Engineer: The target is an RNA polymerase sigma factor, a protein that directs bacterial polymerase to promoters. Its site is largely helical, mixing lysines and arginines with hydrophobic patches.

Target sequence: MEMEQTFIEKCNHDELDYVIKDYWQDVWNYSFIITKDPHLSDDITQDVFIKVFKNWNSFRKESSIKTWILKITRNTAINYLKSSYFKRISLIGFFSDDKQSLSAEQEFFNQEEMNEVWKVVLKLPKKHREIIILDAKYELSYEEMAETLGVSIGTVKSRLSRARSKVSKLIGEGSSDEQ

Starting minibinder, 75 residues: SSKPLTKADEKLISFMESVAASLLKEAENNPERKEKLEEAAEDIYEIIDEIKTDPGIKAKDVQLDFIEILIDLSN

Analyst: Every structure and binding effect here is computed, and none is measured. Mutations are in the binder, and each design is compared with the working design, the best so far.

Engineer: What does p.Leu64Thr do in helix 3?

Analyst: Predicted binding holds about level. Leucine rests against target Ile78 and Tyr85, whereas threonine meets Lys82 and Tyr85 and hydrogen-bonds to Lys126. The polar contact may offset lost hydrophobic packing. Leucine stays.

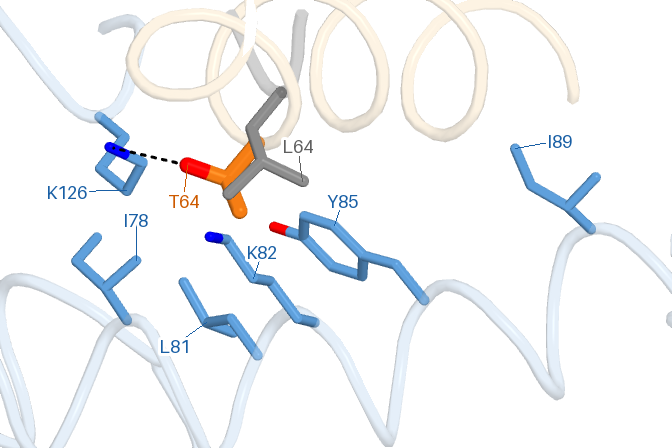
Binder p.Leu64Thr near target Ile78, Lys82, Tyr85 and Lys126, with the old side chain gray, the new orange and target residues blue. Only one of the repeated predictions is pictured each time, with dashes for its possible hydrogen bonds; only those that persist from model to model count as bonds in the text.

Engineer: And p.Asn29Lys + p.Gln63Ile, in helices 1 and 3?

Analyst: The design falls far behind in the prediction. Neither position steadily touches the target, before or after. Binder Glu42 loses its salt bridge to target Arg162, but the contacts offer little explanation for so large a drop.

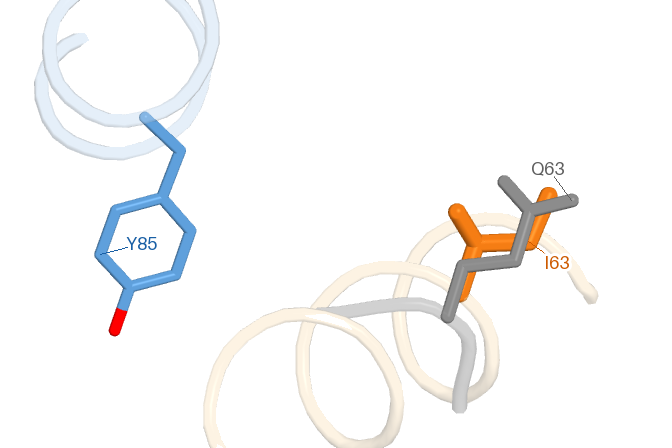
Binder p.Gln63Ile with target Tyr85.

Engineer: What about p.Asp43Arg in helix 2?

Analyst: It is predicted to diminish binding sharply. Aspartate pairs with target Arg162 and Lys166, while arginine only leans on Pro125. Despite a new bridge from binder Asp49 to target Arg162, positive charge seems ill suited to this basic patch.

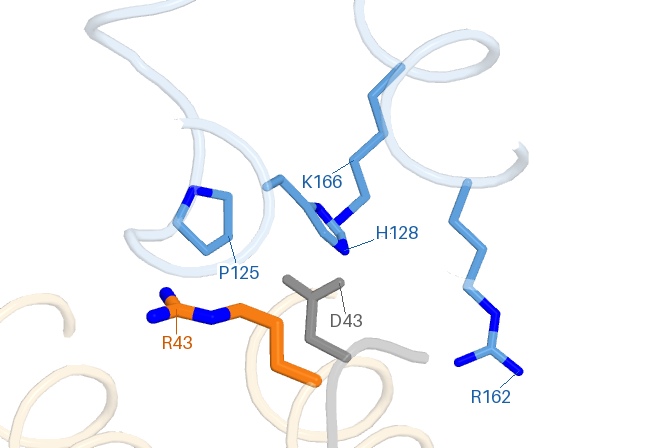
Binder p.Asp43Arg with target Pro125, Arg162 and Lys166.

Engineer: How does p.Glu39Asn + p.Glu46Ile fare on that helix?

Analyst: The modelled interface deteriorates badly. Position 39 lets go of target Lys166. Position 46 loses salt bridges to target Lys127 and Arg162 and a hydrogen bond to His128, merely packing against Arg162. Removing two acids probably unravels the charge network, though their effects cannot be separated.

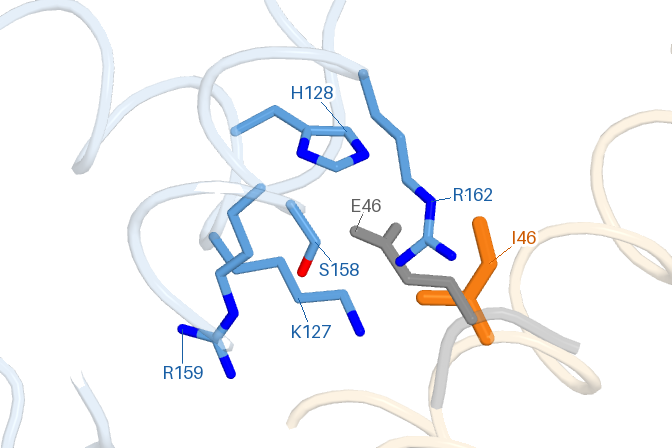
Binder p.Glu46Ile with target Lys127, His128 and Arg162.

Engineer: What of p.Asp54Glu + p.Asp65Asn, in a loop and helix 3?

Analyst: The pair greatly underperforms in silico, with no reliable placement. Originally, binder Asp54 hydrogen-bonds to target Ser152 and Thr155, and binder Asp65 bridges to target Lys126. Either the added length or the lost charge could matter.

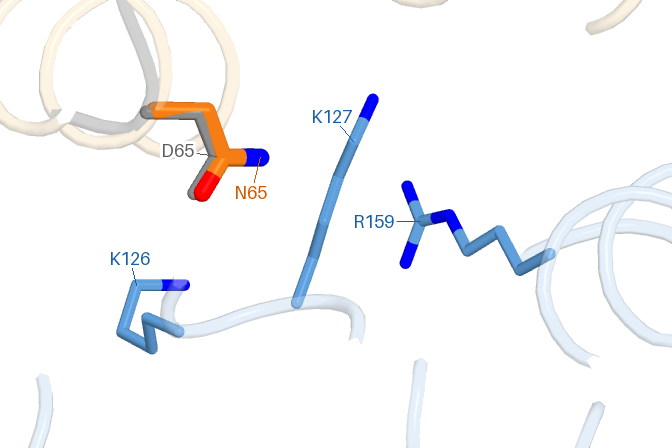
Binder p.Asp65Asn overlaid on the earlier pose, with target Lys126 and Lys127.

Engineer: And p.Asp65Met alone?

Analyst: Predicted binding diminishes steeply, and the pose is uncertain. Aspartate sits against target Lys126 and Lys127, and neutral methionine cannot form its salt bridge, a likely cause.

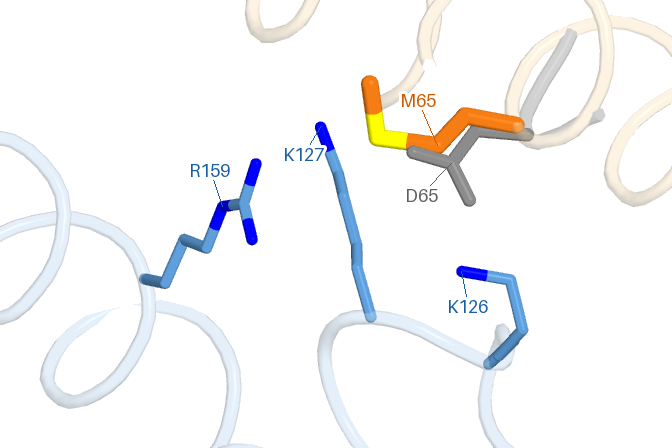
Binder p.Asp65Met overlaid on the earlier pose, with target Lys126 and Lys127.

Engineer: What happens with p.Gly56Lys, in the loop after helix 2?

Analyst: It is predicted to boost binding and becomes the working design. Glycine only grazes target Gly150, whereas lysine lies against Gly150 and Val151. Its long hydrocarbon stem plausibly supplies useful packing, although binder Asp54 loses touch with that valine.

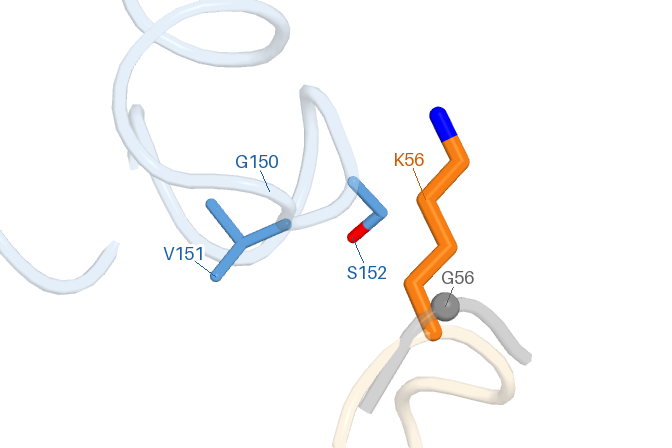
Binder p.Gly56Lys with target Gly150, Val151 and Ser152.

Engineer: How about p.Lys36Ser in helix 2?

Analyst: The modelled interface is essentially unchanged. Neither side chain holds a contact with the target, and lysine stays.

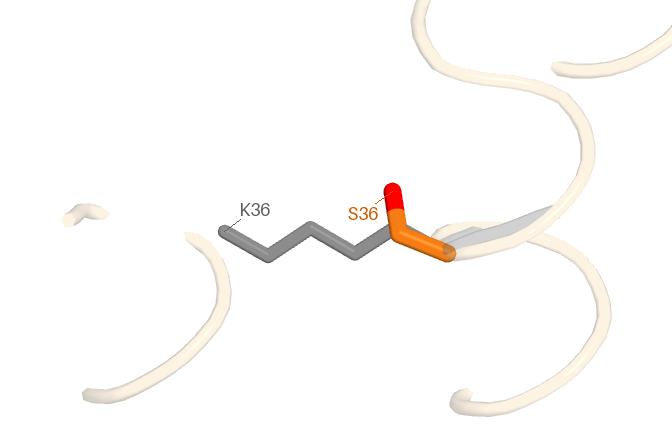
Binder p.Lys36Ser, with the old binder overlaid on the new pose and no target residue close enough to draw.

Engineer: And p.Asp54Asn + p.Lys56Leu, both in the loop after that helix?

Analyst: They come out far behind in the prediction, without a dependable pose. At stake are Asp54's hydrogen bonds to target Ser152 and Thr155 and Lys56's packing on target Gly150 and Val151. Those bonds may need a short carboxylate, but neither mutation is isolated.

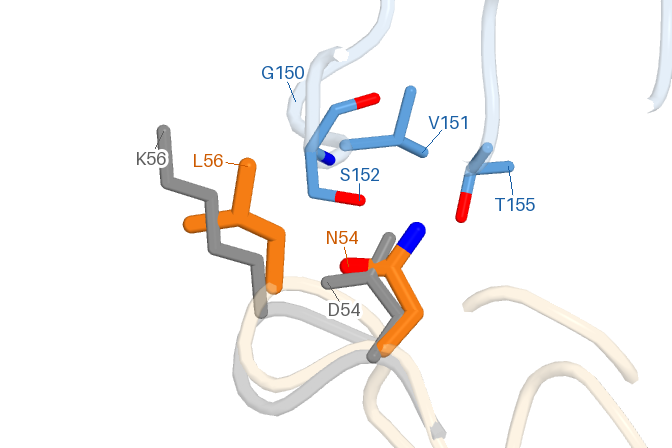
Binder p.Asp54Asn + p.Lys56Leu overlaid on the earlier pose, with target Gly150, Val151, Ser152 and Thr155.

Engineer: What follows from p.Glu32Asp + p.Glu42Met, in a loop and helix 2?

Analyst: The design roughly ties in silico and is not adopted. Position 32 has no lasting target contact. Glu42 only brushes target Arg162 in the working design, as does methionine, so its charge appears dispensable.

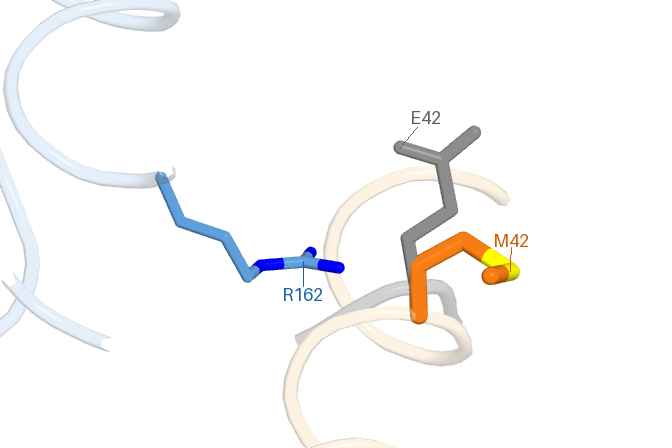
Binder p.Glu42Met with target Arg162.

Engineer: What does p.Asp65Trp do?

Analyst: The modelled interface deteriorates severely, leaving no trustworthy arrangement. Tryptophan is bulky and uncharged, probably a poor substitute for the acid pairing with target Lys126.

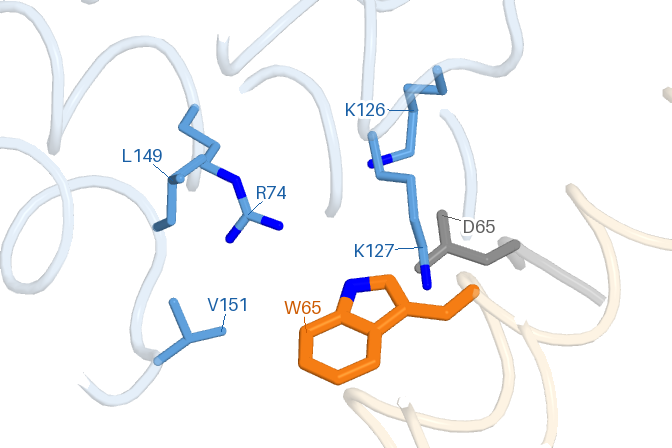
Binder p.Asp65Trp with target Arg74, Lys126 and Lys127.

Engineer: And p.Asp65Glu?

Analyst: It underperforms in silico, though less drastically. Glutamate keeps the bridge to target Lys126 and packs against Lys126 and Lys127, but approaches the target's negative Glu130. That suggests length matters here as well as charge.

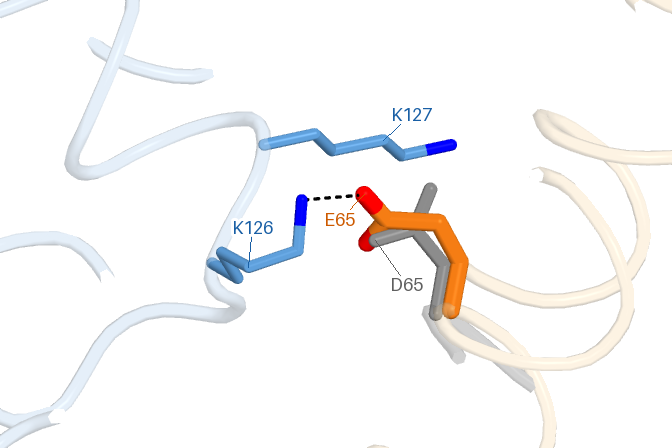
Binder p.Asp65Glu with target Lys126 and Lys127.

Engineer: What about p.Glu68Lys, a turn along helix 3?

Analyst: It is predicted to diminish binding greatly, and its placement is unresolved. Glutamate touches target Pro125, bridges to Arg129 and accepts a hydrogen bond from the Lys126 backbone. Lysine cannot accept that bond and would likely repel the arginine.

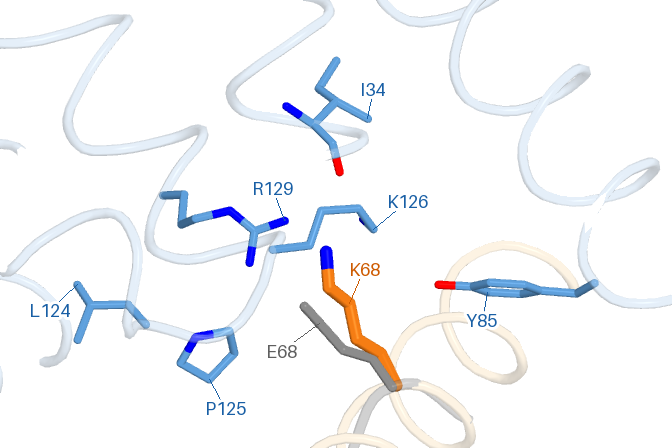
Binder p.Glu68Lys overlaid on the earlier pose, with target Pro125, Lys126 and Arg129.

Engineer: How does p.Arg33Ser + p.Glu68Gln compare?

Analyst: It comes out behind in the prediction. Loop position 33 engages no target residue steadily, either way. Glutamine keeps the backbone bond to target Lys126 but loses Pro125 and the Arg129 bridge, making the missing charge a plausible, unproven cause.

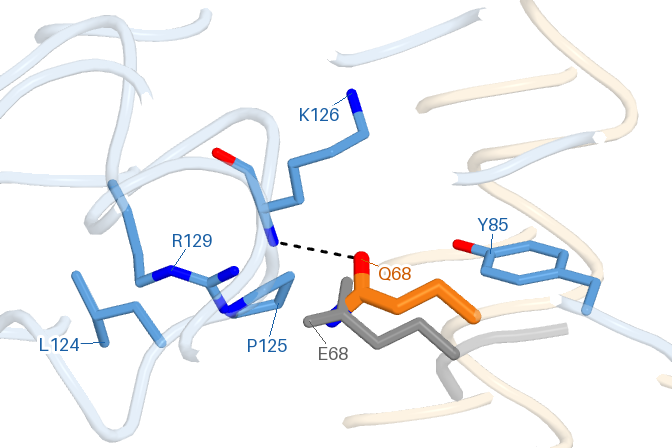
Binder p.Glu68Gln with target Pro125, Lys126 and Arg129.

Engineer: And p.Ile47Met + p.Glu68Gln?

Analyst: Here the modelled interface deteriorates heavily. Position 47, in helix 2, skims target Lys127 with either side chain, while binder Glu46 stops packing against that lysine. Glutamine now bonds to target Tyr85, abandoning both Lys126 and Arg129, which may explain the deeper drop.

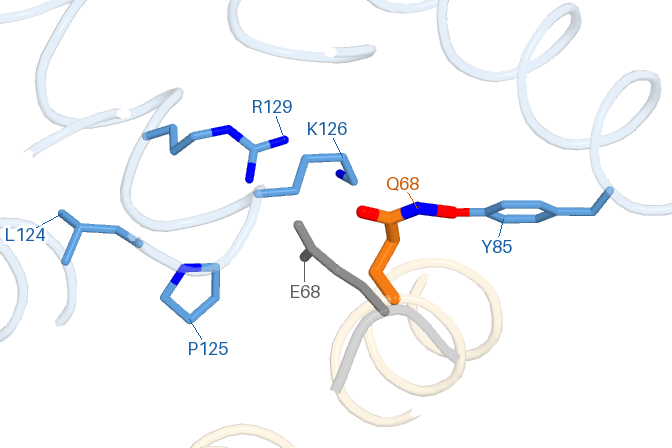
Binder p.Glu68Gln with target Tyr85, Lys126 and Arg129.

Engineer: What about p.Glu39Asp + p.Lys60Glu, in helices 2 and 3?

Analyst: The pair outperforms in silico and becomes the working design. Position 39 gives up its bridge to target Lys166 and barely reaches Lys169. Position 60, previously unengaged, now packs and forms a salt bridge with target Lys82. That charge pairing could explain the gain, but neither mutation appears alone.

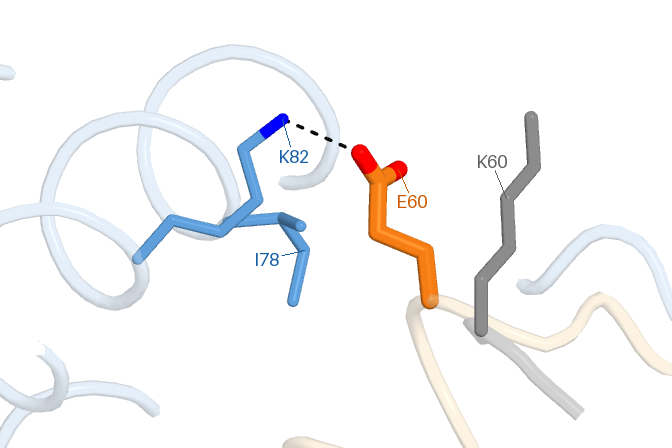
Binder p.Lys60Glu with target Ile78 and Lys82.

Engineer: And p.Glu50Asp + p.Ile67Arg, on the same helices?

Analyst: Together they are predicted to diminish binding substantially. The shorter acid keeps target Arg159 but loses Lys127 and Thr155. Arginine trades target Tyr85 for Phe86 while keeping Ile89, putting charge on a hydrophobic patch. Either could be responsible.

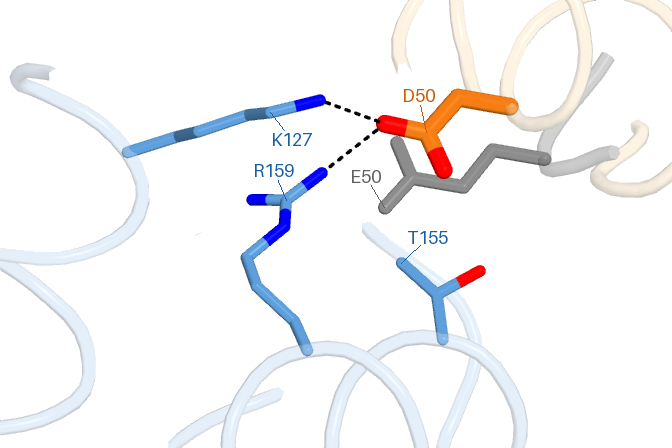
Binder p.Glu50Asp with target Lys127, Thr155 and Arg159.

Engineer: Which design is best overall?

Analyst: The one carrying p.Glu39Asp + p.Gly56Lys + p.Lys60Glu. It comes out ahead of the start in the prediction, with a confidently modelled interface.

Final sequence: SSKPLTKADEKLISFMESVAASLLKEAENNPERKEKLEDAAEDIYEIIDEIKTDPKIKAEDVQLDFIEILIDLSN

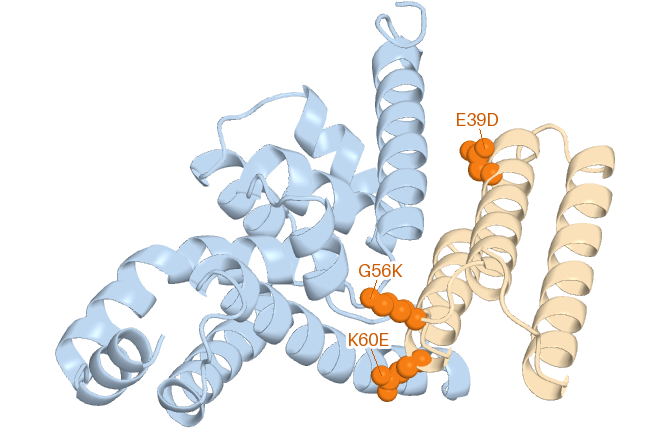
The final complex, with the target pale blue, the binder pale orange and side chains differing from the start as orange spheres.

Engineer: What does this target want from a binder?

Analyst: Chiefly, the predictions favor well-placed acids. Single mutations support binder Asp43 facing target Lys166, Asp65 facing Lys126, and Glu68 facing Arg129 and the Lys126 backbone. Paired mutations suggest, less firmly, Glu46 and Glu50 at target Lys127, Arg159 and Arg162, Asp54 at Ser152 and Thr155, and Glu60 at Lys82.

They also favor packing from binder Lys56 on target Val151. Binder Leu64, Ile67 and Ile71 cover the hydrophobic patch around target Tyr85, although threonine is tolerated at 64. The predictions disfavor positive charge at binder positions 43 and 68, and neutral or longer side chains at 65.